# Nanobody design against a HicB-like antitoxin

The target is a HicB-like antitoxin domain-containing protein from the Terrabacteria group.

Target sequence: MRRFAVVLTPDLQDGGYVVTVPSLPGCVTEGDTVEEALANAKDAIALYLQYLNDKGEVPPLDPQSIVATVEVD

Starting nanobody, numbered sequentially along the chain: QVQLQESGGGLVAAGGSLRLSCAASGNFFFLYRMGWYRQAPGKERELVASITATGSTDYADSVKGRFTISRDNAKNTVYLAMASLKPEDTAVYYCAASRRISGGSRYYGERGWNYWGQGTQVTVSS

Backbone model:
Amino acid sequence: MRRFAVVLTPDLQDGGYVVTVPSLPGCVTEGDTVEEALANAKDAIALYLQYLNDKGEVPPLDPQSIVATVEVD
Amino acid sequence: QVQLQESGGGLVAAGGSLRLSCAASGNFFFLYRMGWYRQAPGKERELVASITATGSTDYADSVKGRFTISRDNAKNTVYLAMASLKPEDTAVYYCAASRRISGGSRYYGERGWNYWGQGTQVTVSS
């Protein structure tokens, strides 16, 4: 079982959440609720990994992403 | 970012067939739910057919059994095969793409579609 960190960002204009996957550049999806967004993220990640496999690329194994915040002026 | 370009529209006699194509430019087409909308003069735009990233399809009642949506991820293209065309199918047909990819999930009207093509005219003569 592989795990991927996901980041859910509220869509203030249209509602719901946009989901990004830090370890998979360009892997983006959306959902109306957190539950739907996470379900869509699972599907998006699966499709992205298949895409990498079809191109002969090695996907990240066990990415240990850390989500943090920093302050800037 | 994805740009969508429809083609294959035209004039056809009632009972005839057409195949619309929608070419997508940009990356990661395979992550998108794709759909076809149509708009007749003076009417609201309506969903005709949709296909999820995983291949599940849904159709408006008015076209079930006559229209078929399909996709070719290798060519970044979605198709609408239209058969047994009727004068009421006359409309501008629009391709749309959504980042909401889940199979079997409902779309939420036009708000659920992030990208739209310019449209292609289909005219069915009686």

All structures and binding outcomes here are computed predictions, not measurements.

## Phe28Tyr/Phe30Leu/Ile101Phe

The first candidate, Phe28Tyr/Phe30Leu/Ile101Phe, scores below the starting design, which remains the incumbent. In that design, Phe28 of CDR1 rests on target Gly26 and Tyr48, Phe30 covers the helical residues Leu47, Tyr48 and Tyr51, and Ile101 of CDR3 meets target Asp43 and Ala44. The candidate cannot be placed reliably on the target, so there are no new contacts to compare and no single change can be blamed.

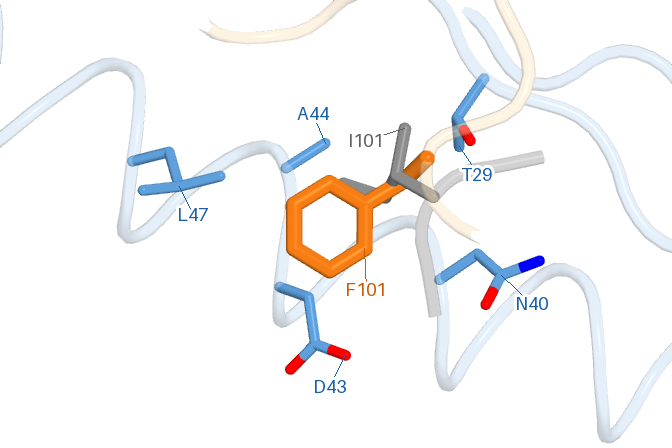
Ile101Phe near target Thr29, Asn40, Asp43, Ala44 and Leu47, with the old side chain gray, the new one orange and target residues blue. Throughout, dashed lines are the polar contacts of just the one model drawn; only those that persist from model to model count as bonds in the text.

## Ile101Pro

Ile101Pro scores above the starting design and becomes the incumbent. The isoleucine lay against target Asp43 and Ala44, whereas proline lies against Ala44 and Leu47, a more uniformly nonpolar seat. Binder Arg100 gains a salt bridge to target Glu36 and binder Ala53 reaches Leu47, although binder Arg99 loses packing against target Thr29 and Glu30. The compact ring may both suit this helix surface and steady CDR3.

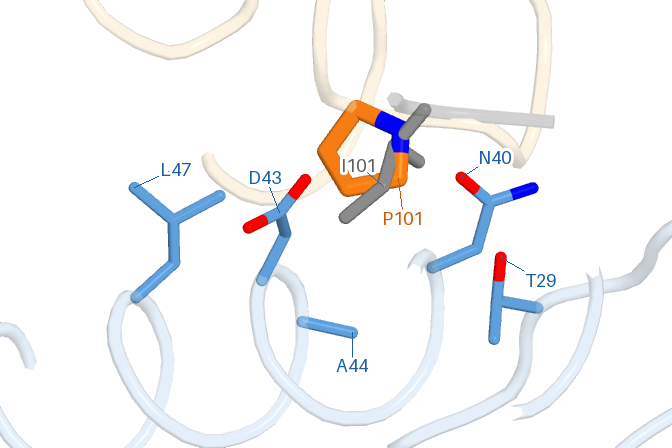
Ile101Pro beside target Thr29, Asn40, Asp43, Ala44 and Leu47.

## Phe30Tyr/Arg100Thr

With Phe30Tyr/Arg100Thr, the candidate scores below the incumbent. Binder Tyr30 keeps the phenylalanine's contacts with target Leu47, Tyr48 and Tyr51. In CDR3, however, threonine touches only target Asn40, giving up the arginine's salt bridges to Glu30, Asp32 and Glu36. Binder Ala53 also leaves target Leu47. Removing positive charge from this acidic patch is the likelier cost, though the changes are not separated.

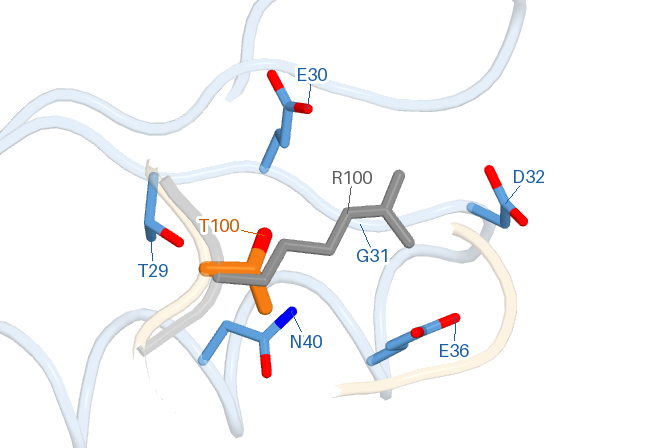
Arg100Thr with target Thr29, Glu30, Gly31, Asp32, Glu36 and Asn40.

## Ala53Val

Ala53Val, in CDR2, scores far below the incumbent. Valine touches target Leu47 just as alanine did, but binder Pro101 loses its own contact with that leucine, while binder Arg99 regains packing on target Glu30. The branched side chain may crowd a spot where CDR2 and CDR3 converge, so that extra hydrophobic bulk disturbs an existing fit.

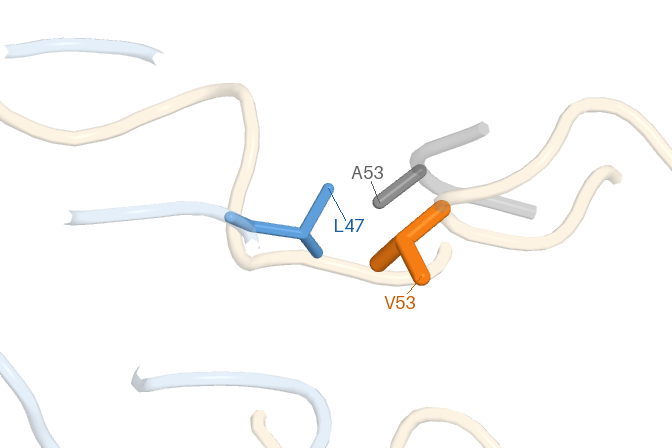
Ala53Val next to target Leu47.

## Tyr32Leu/Trp113Tyr

The candidate carrying Tyr32Leu in CDR1 and Trp113Tyr in CDR3 scores below the incumbent. Neither position touches the target consistently, before or after, so the contacts do not explain the result. The original aromatic side chains may help support the nanobody's own loops.

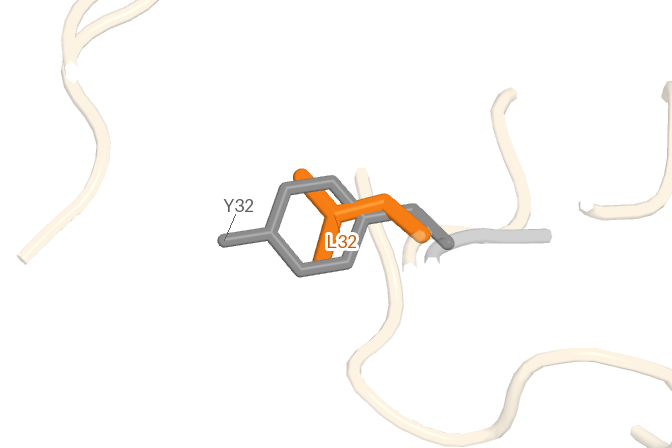
Tyr32Leu, with no target residue near enough to be drawn.

## Phe28Pro

Phe28Pro scores far below the incumbent. The CDR1 phenylalanine spans Pro25 and Gly26 in a target loop and Tyr48 on the helix. Proline keeps only Gly26, and binder Leu31 picks up target Cys27. The smaller footprint need not be the cause: proline also restricts the backbone and removes an amide hydrogen, which could distort CDR1.

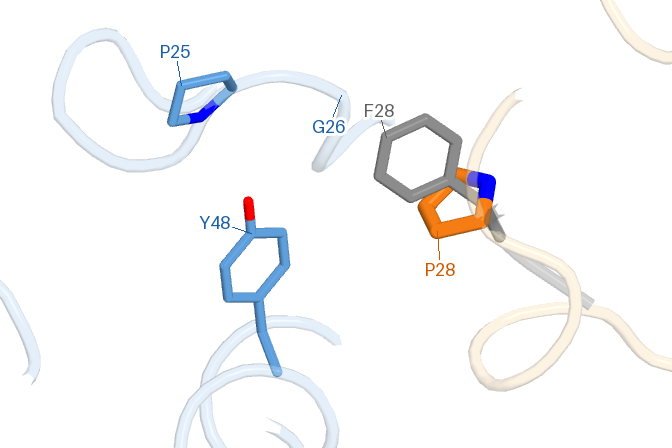
Phe28Pro facing target Pro25, Gly26 and Tyr48.

## Phe30Leu/Leu31Ile/Thr54Gly

Together, Phe30Leu/Leu31Ile/Thr54Gly score far below the incumbent. In CDR1, Leu30 still meets target Leu47, Tyr48 and Tyr51, and Ile31 adds Cys27 to the existing Ala44 contact. In CDR2, glycine gives up the threonine's faint touch on Leu47. Binder Phe28 also loses target Tyr48, and binder Ala53 loses Leu47. The reshaped side chains may fit the helix less snugly, but no one change is isolated.

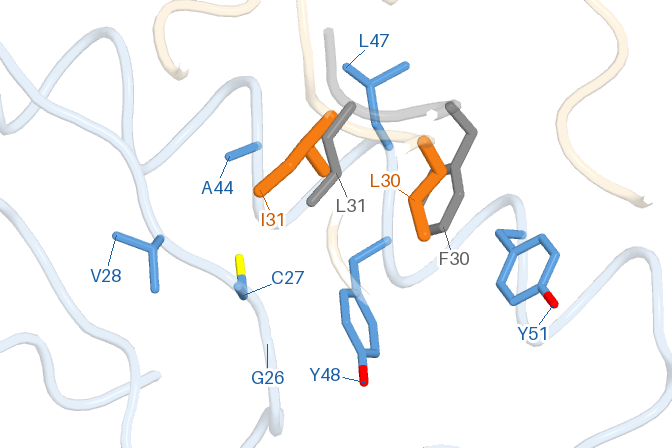
Leu31Ile and Phe30Leu with target Gly26, Cys27, Val28, Ala44, Leu47, Tyr48 and Tyr51.

## Phe28Val

Phe28Val scores about level with the incumbent and is not carried forward. Like proline, the binder's valine touches only target Gly26, losing Pro25 and Tyr48, while binder Leu31 gains target Cys27. Binder Ala53 slips off target Leu47 as well. Because such similar contacts give such different outcomes, the aromatic ring appears dispensable, and proline's penalty more likely comes from its backbone.

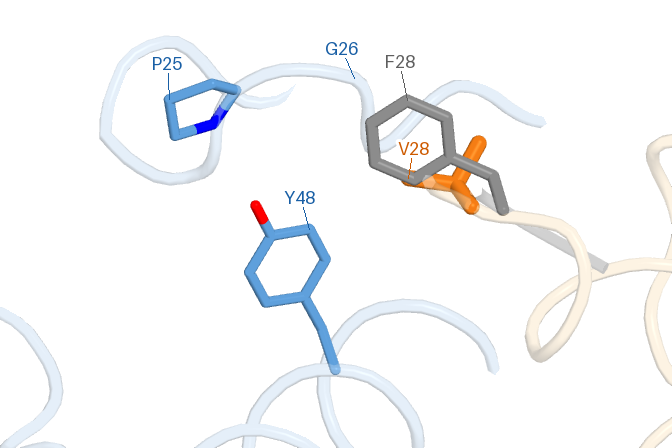
Phe28Val facing target Pro25, Gly26 and Tyr48.

## Ser102Tyr/Gly104Ser

Ser102Tyr/Gly104Ser scores above the incumbent and replaces it. At CDR3 position 102, serine's hydrogen bond to target Asp43 gives way to tyrosine packing against the same residue. Binder Ser104 forms a hydrogen bond to target Glu36, where glycine had no stable contact, and binder Ala53 loses target Leu47. Either the broader cover of the helix or the new hydrogen bond could account for the gain.

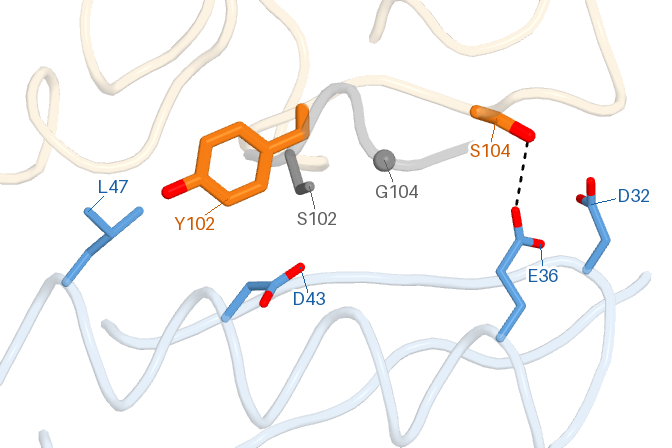
Ser102Tyr and Gly104Ser with target Asp32, Glu36, Asp43 and Leu47.

## Ser104Gly

Reverting with Ser104Gly gives a candidate that scores much the same as the incumbent, so serine stays. The hydrogen bond to target Glu36 disappears, and glycine only grazes that residue. The bond therefore seems to add little, perhaps because water serves an exposed glutamate equally well. This points to binder Tyr102 as the source of the previous gain.

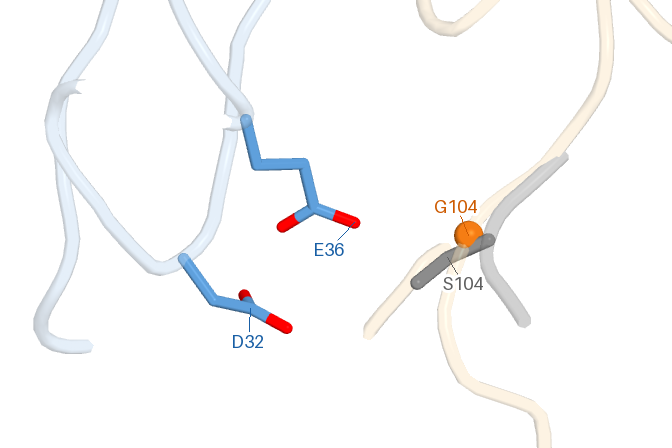
Ser104Gly near target Asp32 and Glu36.

## Leu31Tyr/Tyr102Phe

The pair Leu31Tyr/Tyr102Phe scores far below the incumbent. Binder Tyr31 retains the leucine's contacts with target Ala44 and Leu47 and adds hydrogen bonds to the backbone of target Gly26 and Val28. Binder Phe102 keeps target Asp43 and also reaches Leu47. These added contacts do not explain the drop. A large polar ring may be awkward at position 31, or the hydroxyl at 102 may matter.

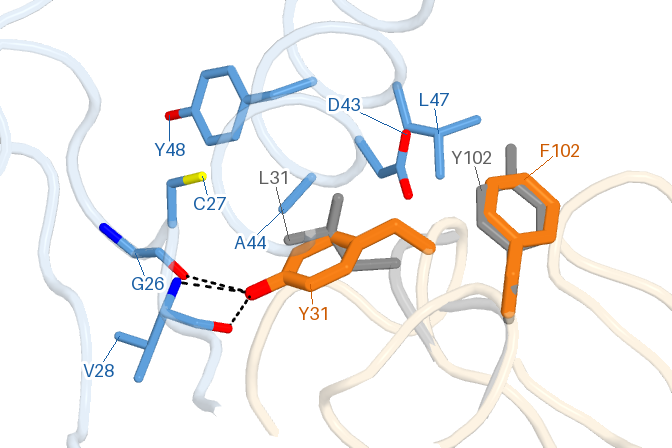
Leu31Tyr and Tyr102Phe with target Gly26, Cys27, Val28, Asp43, Ala44, Leu47 and Tyr48.

## Phe28Tyr/Arg100Phe/Tyr102Phe

Phe28Tyr/Arg100Phe/Tyr102Phe scores far below the incumbent. The nanobody shifts on the target, and Phe100 lies along the strand residues Val28, Thr29 and Glu30 without the arginine's salt bridges. Binder Tyr28 loses target Tyr48, while Phe102 spreads from target Asp43 onto Ala44 and Leu47.

Elsewhere, binder Leu31 trades target Ala44 and Leu47 for Gly26, and binder Arg99 loses its backbone hydrogen bond to target Thr29. New hydrogen bonds, from binder Ser104 to target Glu30 and from binder Arg106 to the target's Gly15 backbone, evidently do not compensate. The lost charge is a plausible cause, though not an isolated one.

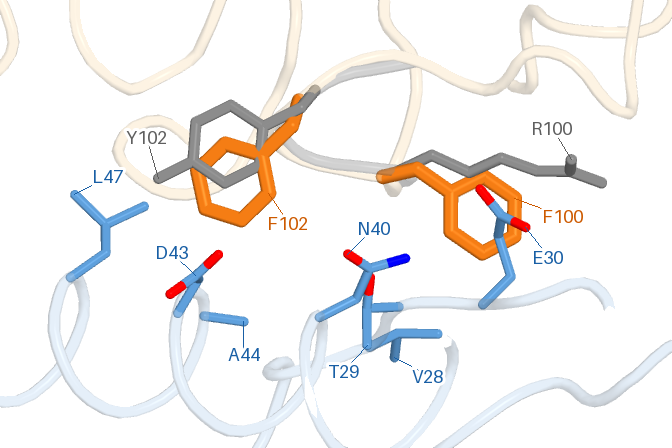
Arg100Phe and Tyr102Phe, with the old binder laid onto the new pose, near target Val28, Thr29, Glu30, Asn40, Asp43, Ala44 and Leu47.

## Ser104Gly/Gly109Thr/Arg111Lys

The CDR3 changes Ser104Gly/Gly109Thr/Arg111Lys score above the incumbent, and all are carried forward. Position 104 again loses its hydrogen bond to target Glu36, and neither 109 nor 111 holds a lasting target contact before or after. However, binder Ser105 now forms hydrogen bonds to target Asp32 and Glu36. Since Ser104Gly alone made little difference, the gain probably involves Thr109, Lys111 or the combination, perhaps through a loop shape that presents Ser105 better.

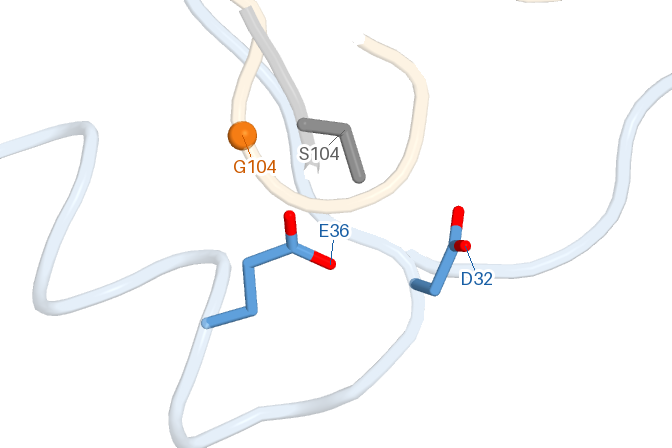
Ser104Gly beside target Asp32 and Glu36.

## Arg99Trp/Pro101Leu/Ser105Pro

Arg99Trp/Pro101Leu/Ser105Pro scores far below the incumbent. The modelling finds no dependable pose for it. The changes replace Arg99, which packs against target Val28, hydrogen-bonds through its backbone to Thr29 and pairs with Glu30; Pro101, which sits on target Ala44 and Leu47; and Ser105, which bonds to target Asp32 and Glu36. Tryptophan has no charge and proline cannot donate hydrogen bonds, so several CDR3 anchors may fail together.

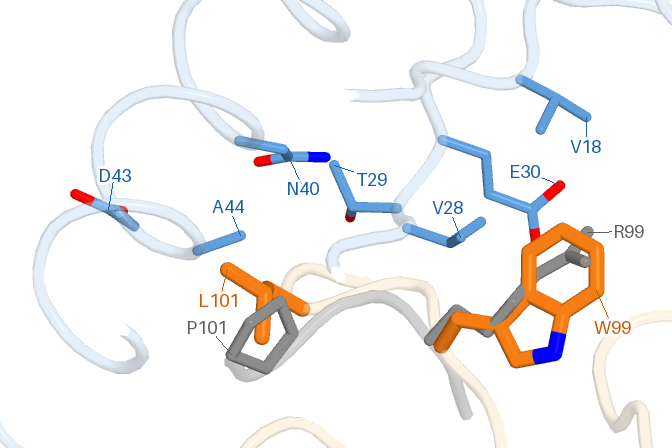
Arg99Trp and Pro101Leu with target Val18, Val28, Thr29, Glu30, Asn40, Asp43 and Ala44.

## Arg99Gly/Gly104Ser/Ser105Glu

This candidate, Arg99Gly/Gly104Ser/Ser105Glu, also scores far below the incumbent. Again no trustworthy pose emerges. Glycine at 99 removes the side chain that paired with target Glu30, and glutamate at 105 puts negative charge where serine bonded to target Asp32 and Glu36. Lost attraction and added repulsion are both plausible. Serine at 104 was tolerated earlier, making it the weaker suspect.

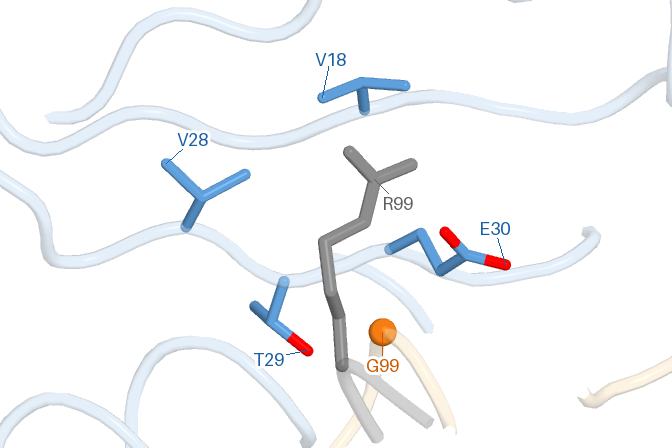
Arg99Gly, with the variant laid onto the earlier design's pose, near target Val18, Val28, Thr29 and Glu30.

## Gly104Leu

On its own, Gly104Leu scores far below the incumbent. Glycine brushed target Glu36, while leucine finds no stable partner. Neighbouring binder Ser105 loses its hydrogen bonds to target Asp32 and Glu36, although binder Lys111 gains a salt bridge to Asp32. With both glycine and serine tolerated, this part of CDR3 seems to need a small residue to hold its shape.

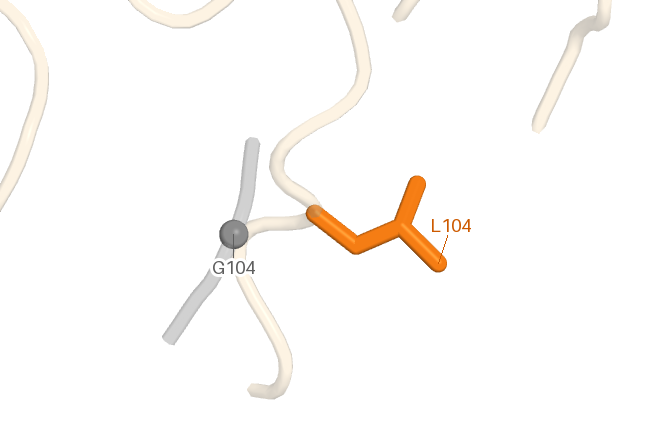
Gly104Leu, with the old binder laid onto the new pose and no target residue close enough to be drawn.

## Arg100Gly

Arg100Gly scores far below the incumbent. The arginine's packing on target Glu30 and Gly31 and its salt bridges to Glu30, Asp32 and Glu36 all vanish, leaving glycine in faint contact with Thr29. Binder Ser105 also loses target Glu36. Binder Arg106 picks up target Glu30 and the Gly15 backbone without rescuing the candidate. This single change shows that Arg100 matters to predicted binding, probably through its charge and reach, as the threonine and phenylalanine candidates suggested.

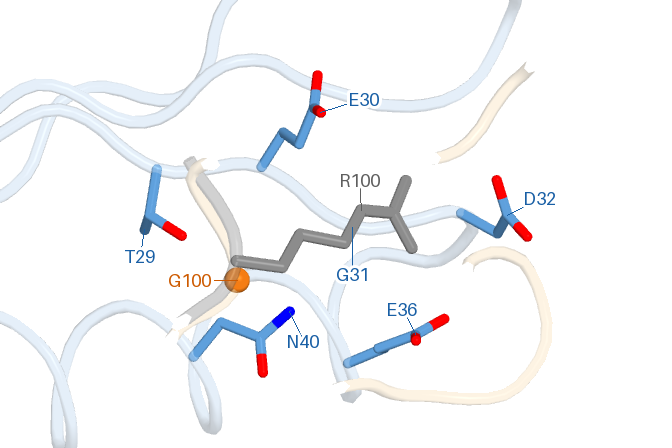
Arg100Gly with target Thr29, Glu30, Gly31, Asp32, Glu36 and Asn40.

## Leu31Met/Pro101Phe

With Leu31Met/Pro101Phe, the candidate scores far below the incumbent. Binder Met31 keeps target Ala44 but trades Leu47 for Cys27 and Tyr48. Binder Phe101 adds target Asn40, Asp43 and a backbone hydrogen bond to Thr29 to the proline's contacts, and binder Arg99 gains packing on target Glu30. Yet binder Ser105 loses its bonds to target Asp32 and Glu36. The larger ring may displace the rest of CDR3, though methionine could share the blame.

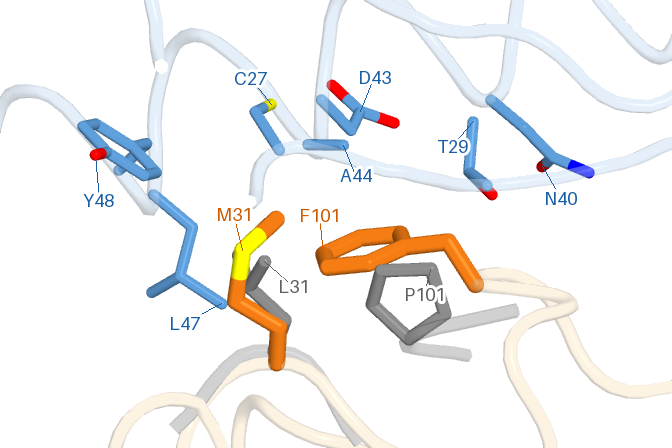
Leu31Met and Pro101Phe with target Cys27, Thr29, Asn40, Asp43, Ala44, Leu47 and Tyr48.

## The final design

The best design carries Ile101Pro/Ser102Tyr/Gly109Thr/Arg111Lys, with position 104 back at its original glycine. It scores far above the starting nanobody, and its interface is predicted with confidence.

Final sequence: QVQLQESGGGLVAAGGSLRLSCAASGNFFFLYRMGWYRQAPGKERELVASITATGSTDYADSVKGRFTISRDNAKNTVYLAMASLKPEDTAVYYCAASRRPYGGSRYYTEKGWNYWGQGTQVTVSS

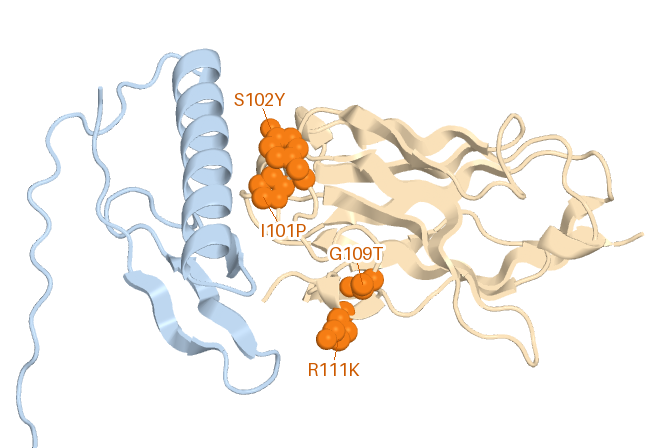
The whole final complex, with the target pale blue, the binder pale orange and side chains that differ from the start as orange spheres.

## What this target wants from a binder

The predictions favor positive charge and hydrogen-bond donors against the target's acidic Glu30, Asp32 and Glu36. Binder Arg100 has the clearest support, with Arg99 holding the adjoining strand and a small polar Ser105 bonding to Asp32 and Glu36. Binder Arg106 contacts target Asp14 and Asp32, and binder Asn114 contacts Glu30, though neither is varied.

On the target helix, the predictions favor closely fitting side chains: binder Pro101 and Leu31 on Ala44 and Leu47, Phe30 on Leu47, Tyr48 and Tyr51, and Tyr102 on Asp43. Binder position 28 accepts phenylalanine or valine, position 104 suits glycine or serine, and Thr109 and Lys111 may help indirectly.

The changes to avoid in the binder are proline at 28, extra bulk at 53 or 104, and loss of the arginine at 100. Replacing Arg99 or Ser105, or putting a large ring at 31 or 101, also fares poorly, though only in combinations. Extra contacts are no guarantee of better predicted binding, particularly when they disturb the hold of CDR3 on the acidic patch.